Tuning a nanobody against YceD

The target was the large ribosomal RNA subunit accumulation protein YceD, from Betaproteobacteria.

Target sequence: MAASINQSTVINNIEFAQKALEIHDIIPLLQFSRLGDSLASTSGELDCRLSGGKGVNNIAYLQLQVQGRLQLVCQRCLQPLVHDLSVDVRYVLVRNESEMPAPEDESDDEDYLPVETEMPVLELIEDEVLLALPIAPRHEDGQCASENKIDEYRKPNPFAKLEALKSKK

Starting nanobody, numbered sequentially along the chain: QVQLVESGGGLVQAEGSLRLSCLVSGDPFIRGNLGWYRQAPGKQREFVARIHWLGYIWYADSVRGRFTISKDNSKKTLYLQMGSLQPEDTAVYYCRLGLRGDYWGQGTQVTVSS

Co-folded model of the target and the binder:
């Protein structure tokens, strides 16, 4: 069953995880109260999925996935810049410090949140989207409109930095 | 390249106060989870306090009510205000930046005399 995600959507995050529930919604950009300050246009939407589960050690978690296309403002030319957003993050739910993972057990793709009986879903999504935006977005070299380039932009490759660290591939 | 540099340690009498600082170089300060850990001689390193990038704060039970974690994003500095210090708080204190990496400072010694 699909459920809507809006400003009043809250979950009991530990029960959500324990019952392996899922919320999936296509959310118009206009519903995000803070994101608009970073956008050249608020037309469009984000595909948002929040799911719960338990890991191999019976540890409750949430998984947040957000996909969509944003028009950011290029900090060089001030014209729209297409940004393909992809968020995929896991939150380990913790009740107290004894449930915190040891530093050596944390991964780069895992975060943690406190157990909450009324966790606002839209605010979490917006915070993660804002965190995922580049700090100073710019077109690729030579692709700004002032450099006689068309506003159609190539999708950034989210893995390019990892592949560039390898000498061959 | 992320570097974490602790400062503010030293010798203090029991019931005294001390403020530790951790300066973080690099971009991940605002986007990461920050924390303090400590290690006394012959003991395992233990959690002291964490501040999540969303603002959630956790304390070890042994320091709750006596220690306060905070940060200043403009100075890229994490703080630990330590009050009501006891000899059991004697340790090397380390700051850590997690999420999207695992970075540790070199530590600062805190010694609490009775």

The structures and outcomes here were computed rather than measured, and real binding may differ.

We begin with Y56F and R96I. In the binder's CDR2, Y56 lay against target L113, P114 and E116, hydrogen bonding to the last. In CDR3, R96 touched target P103 and paired with E106. In simulations, this variant was predicted to bind far less favorably than its parent, the starting design. It could not be placed reliably, leaving the cause unclear.

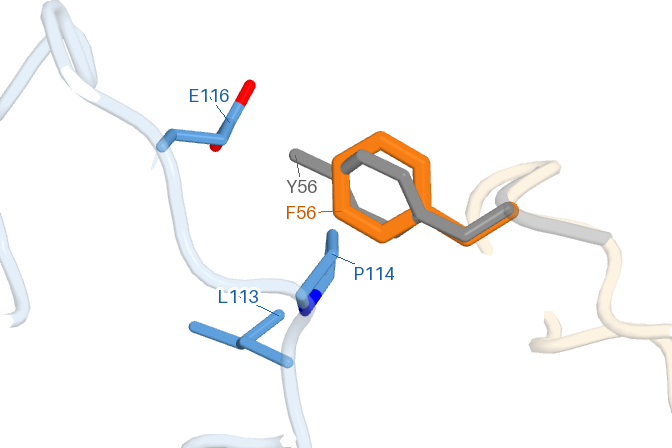
Y56F overlaid on the parent's pose near target L113, P114 and E116, with the old side chain gray, the new one orange and target residues blue. Each close-up shows one of several predicted models, with close polar atoms joined by dashes; the text goes by what most predictions agree on, which may be fewer bonds.

Next came Y56R alone, replacing the same ring on target L113, P114 and E116. This was predicted to leave the binder holding the target far less tightly. No dependable pose emerged. Arginine might seem suited to E116, but perhaps it could not reproduce the ring's fit.

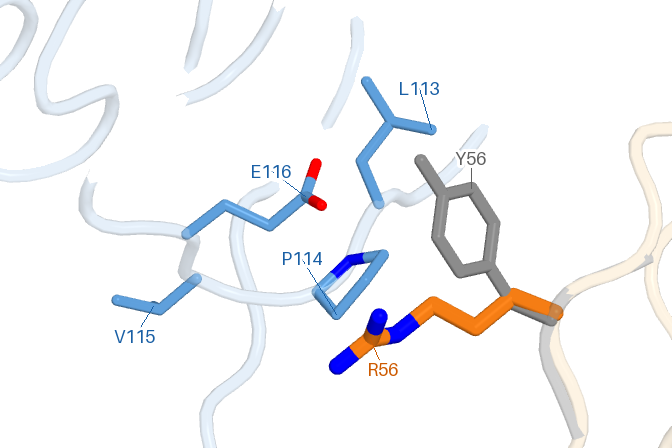
Y56R overlaid on the parent's pose beside target L113 through E116.

Y56R was then paired with D102E, at a CDR3 aspartate that grazed target P103. In silico, predicted affinity fell sharply. The placement was again uncertain, with no sign that the longer acid compensated for the arginine.

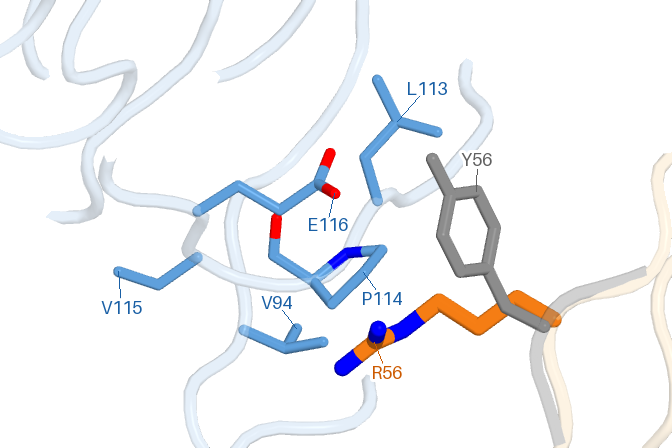
Y56R overlaid on the parent's pose near target V94, P114 and E116.

L99M and G101R both changed CDR3, where L99 rested on target D111 and G101 brushed D108. The result was likely a much poorer binder than the parent. With no trustworthy pose, contacts could not explain why.

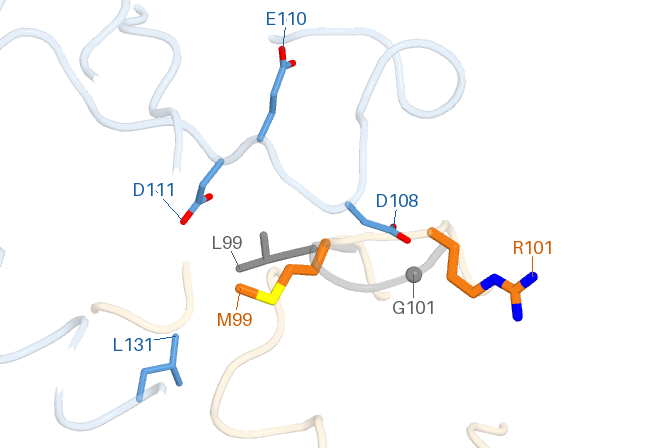
L99M and G101R overlaid on the parent's pose near target D108, D111 and L131.

W53R replaced a CDR2 tryptophan that hydrogen bonded to target D111 and leaned on D127, E128 and L131. It was expected to strengthen the complex, and this variant became the parent. The arginine formed salt bridges with D111 and E128. Matching this acidic patch apparently outweighed the lost packing, including that of binder R31 on target L131.

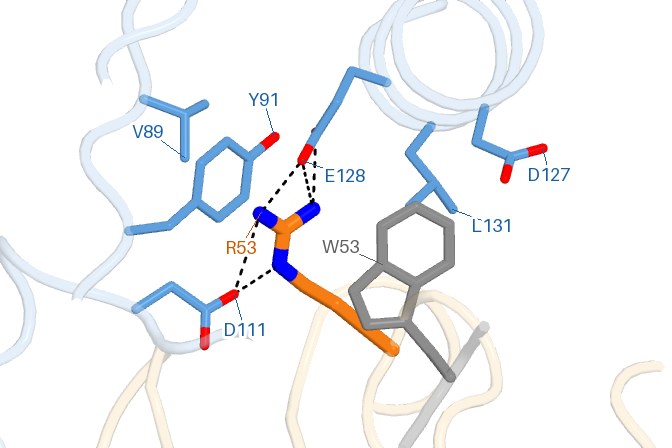
W53R among target D111, D127, E128 and L131.

H52R and W58F followed, both in CDR2. H52 had hydrogen bonded to target D111 and the Y112 backbone, while W58 covered M100 and P114. Simulations predicted that the variant would bind far less favorably than the parent. R52 paired with target E106 and D111, and F58 met V94 and E97, but binder N33, R45 and Y56 lost polar contacts. The new salt bridges may have come at their expense.

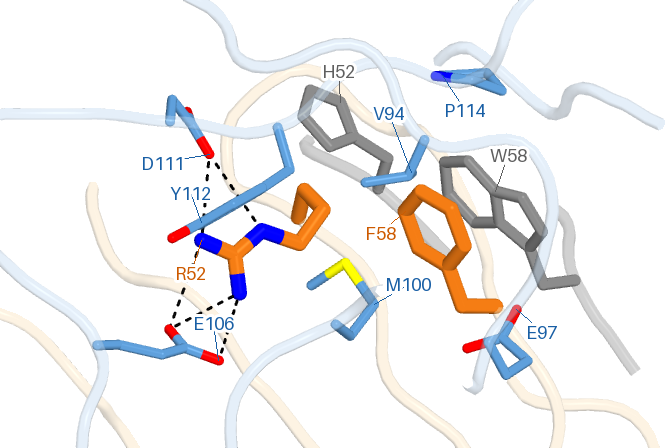
H52R and W58F near target V94, E97, M100, E106 and D111.

R53L exchanged the arginine bridging target D111 and E128 for leucine. This was expected to loosen binding greatly. No pose was convincing, and a plausible reason is that leucine offered those acids no polar partner, as tryptophan and arginine had.

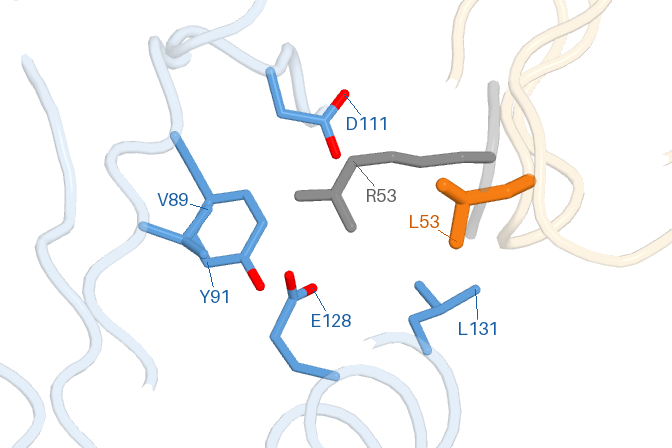
R53L near target D111, E128 and L131.

H52F and R53V together replaced the histidine bonded to target D111 and Y112 and that same bridging arginine. Computed affinity rose, and both mutations were carried forward. The binder shifted, settling F52 against target M100, Y112, L113 and P114, and V53 against D127. Binder L54 gained target M119, P120 and E123, while binder R31 and N33 lost hydrogen bonds. Broader nonpolar packing may have made the charge at 53 dispensable, though neither mutation can take sole credit.

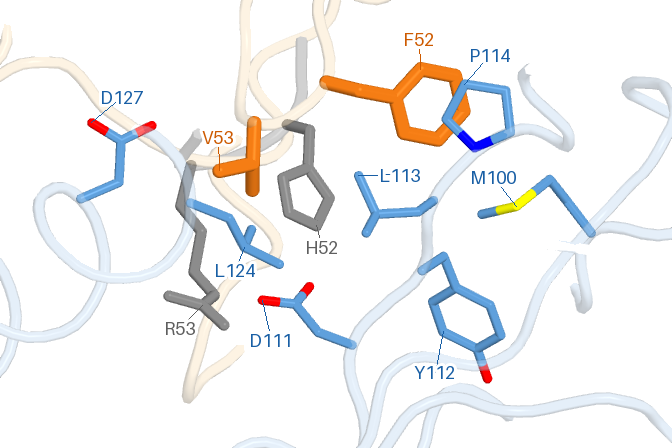
H52F and R53V with target M100, Y112, L113, P114 and D127.

G32I added a side chain at a CDR1 glycine that had no consistent target contact. This was likely a poorer binder than the new parent. The isoleucine did reach target L131, so the cost may have lain in crowding or straining the loop.

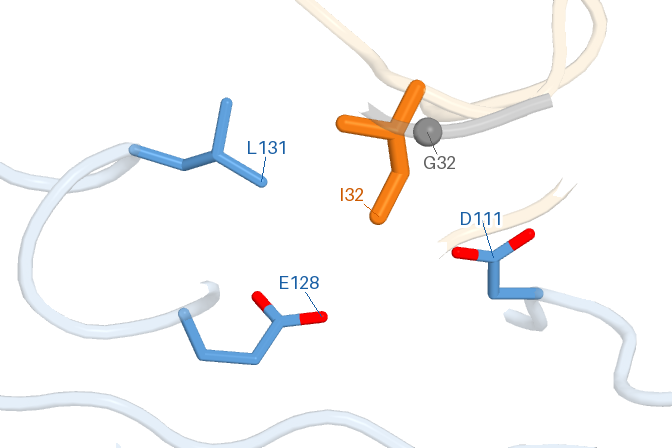
G32I near target D111, E128 and L131.

F52S and V53Y changed the ring on target M100 and Y112 through P114, and the valine on D127. The pair was expected to weaken the complex severely. No reliable pose was found; serine may have left a gap, or tyrosine may have fitted poorly.

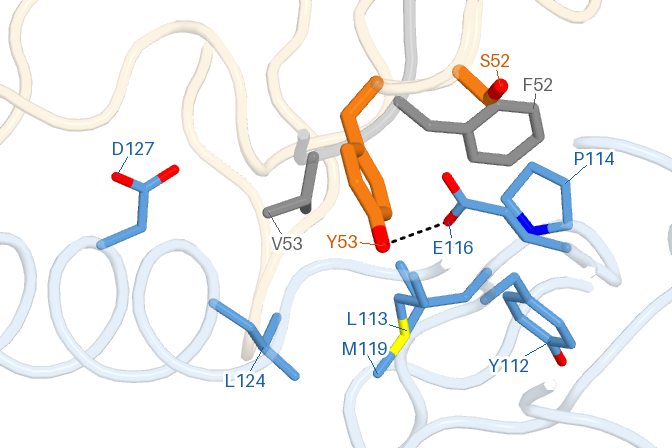
F52S and V53Y near target Y112, P114, L124 and D127.

F52H restored histidine at the same spot, while L54I altered a leucine lying on target M119, P120, E123 and L124. In simulations, predicted binding was far less favorable than the parent's, and the placement was unresolved. Either a more polar ring or branching nearer the backbone could have spoiled the packing.

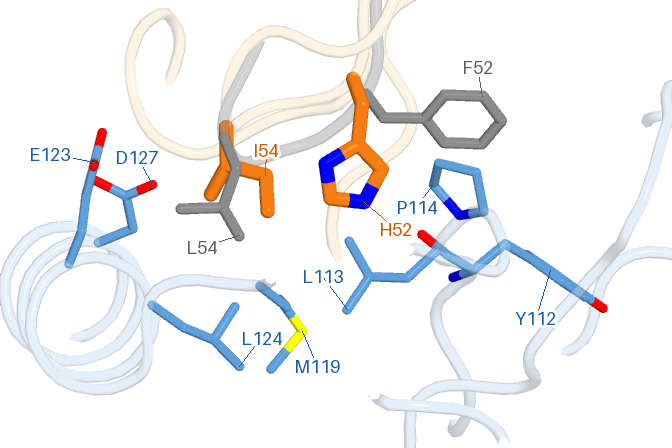
F52H and L54I overlaid on the parent's pose near target Y112, P114, M119 and L124.

F52L, again replacing the ring beside target Y112, came with G98Y, at a CDR3 glycine skimming target E106. The variant was expected to bind much less tightly. Y98 hydrogen bonded to the E106 backbone, but L52 kept only Y112, and in the shifted pose binder L54 left target M119 and P120. Thinner CDR2 packing seems a reasonable explanation.

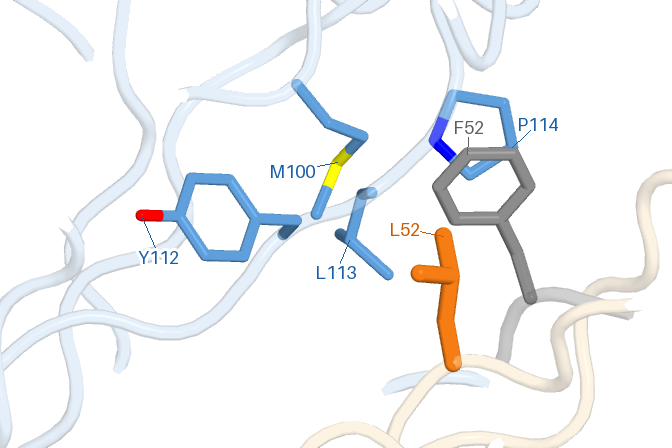
F52L with target M100, Y112, L113 and P114.

V53N and W58N replaced the valine on target D127 and the tryptophan spanning V94 through E97 and P114. In silico, predicted affinity dropped steeply. The binder sat differently, with N53 just reaching target Y112 and N58 hydrogen bonding to E97. Small amides presumably could not replace so much nonpolar surface.

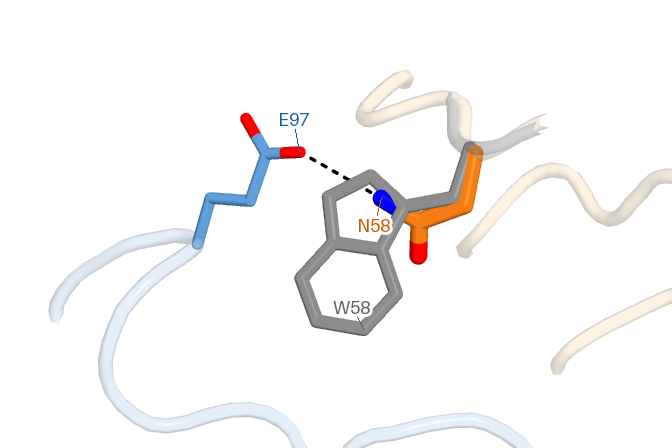
W58N beside target E97, with the parent laid onto the new pose.

Y56F returned, now with G101T. The tyrosine lay on target L113, P114 and E116, and the glycine grazed D108. This was likely a far poorer binder. F56 kept P114 and E116 but lost L113, T101 found no lasting partner, and binder R50 left target M100. Such modest changes did not fully explain the drop.

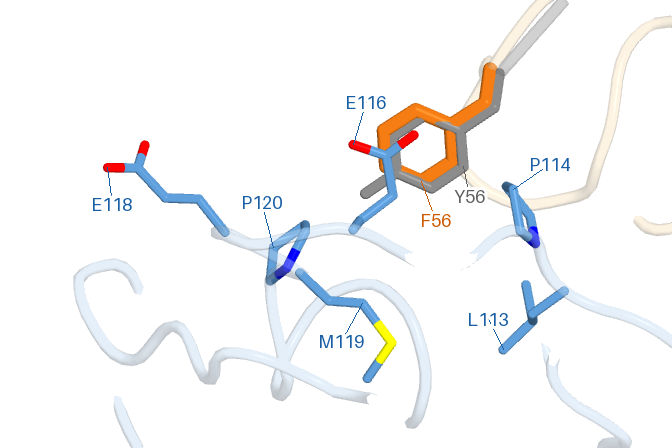
Y56F near target L113, P114, E116 and M119.

R50P and Y56N changed that tyrosine and a CDR2 arginine that paired with target E97 and touched M100. The complex was expected to be much weaker. P50 made no stable contact, while N56 touched target P114 and hydrogen bonded to E116 but lost L113. Besides removing a salt bridge, proline may have distorted the backbone.

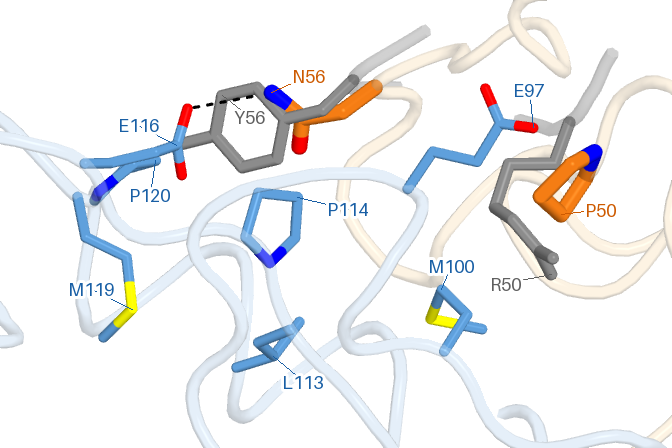
R50P and Y56N with target E97, M100, P114 and E116.

G98P and L99Y altered the glycine near target E106 and the leucine on D111 and L131. In simulations, the variant was predicted to bind less favorably than the parent. Both new residues made only glancing contacts. Binder R31 gained salt bridges to target D111 and E128, apparently too little to offset the lost packing or a stiffer loop.

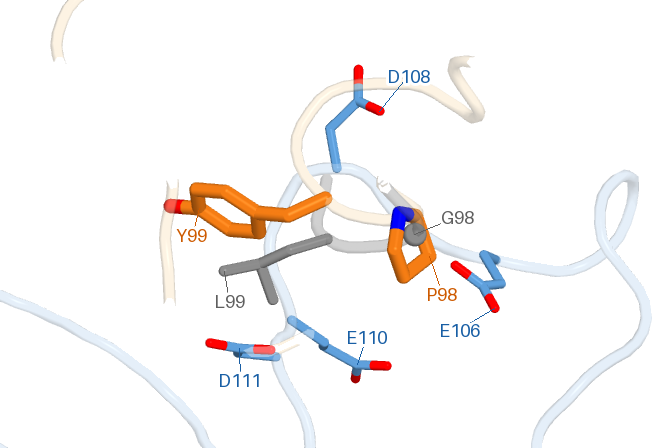
G98P and L99Y near target E106, D108, E110 and D111, with the parent laid onto the new pose.

Y56M and L99W replaced the tyrosine on target L113, P114 and E116 and that same leucine. Modelled binding became less tight. M56 retained L113 and P114, but W99 found no steady hold, and a shift drew binder L54 off target M119, P120 and E123. Perhaps tryptophan was too bulky for the leucine's place.

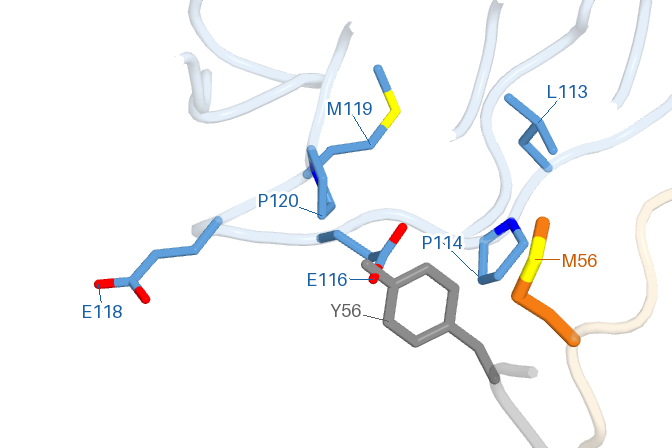
Y56M near target L113, P114, E116 and M119.

F29R and G98L changed a CDR1 phenylalanine on target L130 and the glycine beside E106. In silico, predicted affinity increased, and both mutations were kept. R29 only brushed target L131, while L98 settled on P101. Binder Y37 gained a hydrogen bond to target E97, R45 reached P103 and F52 reached V94, although binder R96 lost target P103 and E106. The added packing may explain the gain, but neither mutation was tried alone.

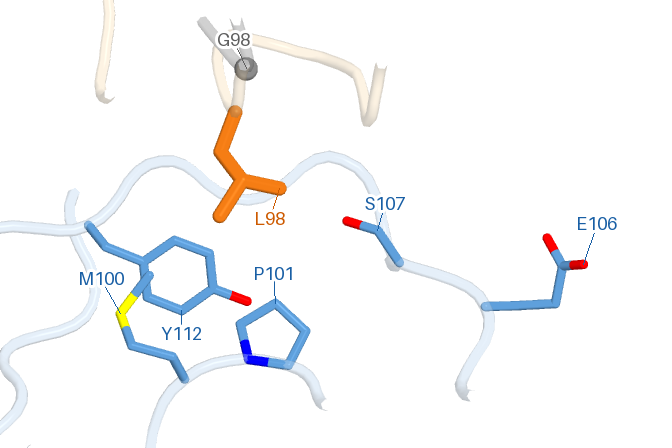
G98L among target M100, P101, E106, S107 and Y112.

That variant was the best overall, predicted to bind far better than the start. It carried F29R, H52F, W53V and G98L.

Its sequence: QVQLVESGGGLVQAEGSLRLSCLVSGDPRIRGNLGWYRQAPGKQREFVARIFVLGYIWYADSVRGRFTISKDNSKKTLYLQMGSLQPEDTAVYYCRLLLRGDYWGQGTQVTVSS

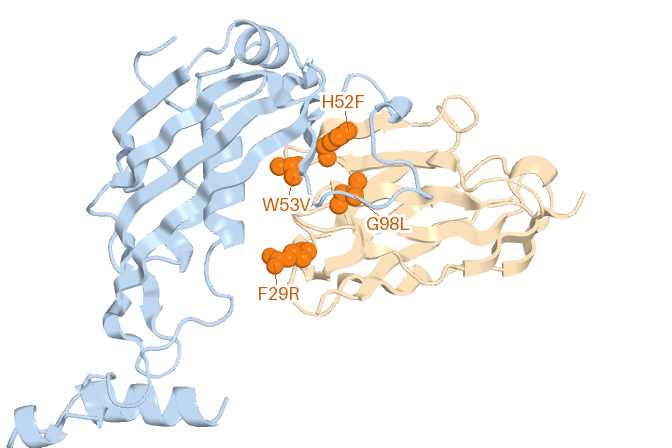
The final complex, with the target pale blue, the binder pale orange and side chains that differ from the start as orange spheres.

So what did this target want? The predictions favored aromatic and nonpolar packing from CDR2: phenylalanine at binder position 52 against target V94, M100 and Y112 through P114, tyrosine at 56 on P114 and E116, tryptophan at 58 across V94 through E97, and leucine at 54 on M119, P120, E123 and L124. Binder position 53 seemed to depend on its neighbor, with arginine favored beside H52 and valine accepted beside F52.

Around that core, the favored design placed CDR3 leucines 98 and 99 on target P101 and L131, and used arginines against acids, with binder R50 on target E97 and binder R100 on target D111 and E128. The predictions went against variants that replaced binder Y56, shrank F52 or W58, enlarged G32 or L99, or introduced proline, though most of those mutations came in pairs. Nor did they reward extra salt bridges when the CDR2 packing on the target's nonpolar residues around P114 and M119 came loose.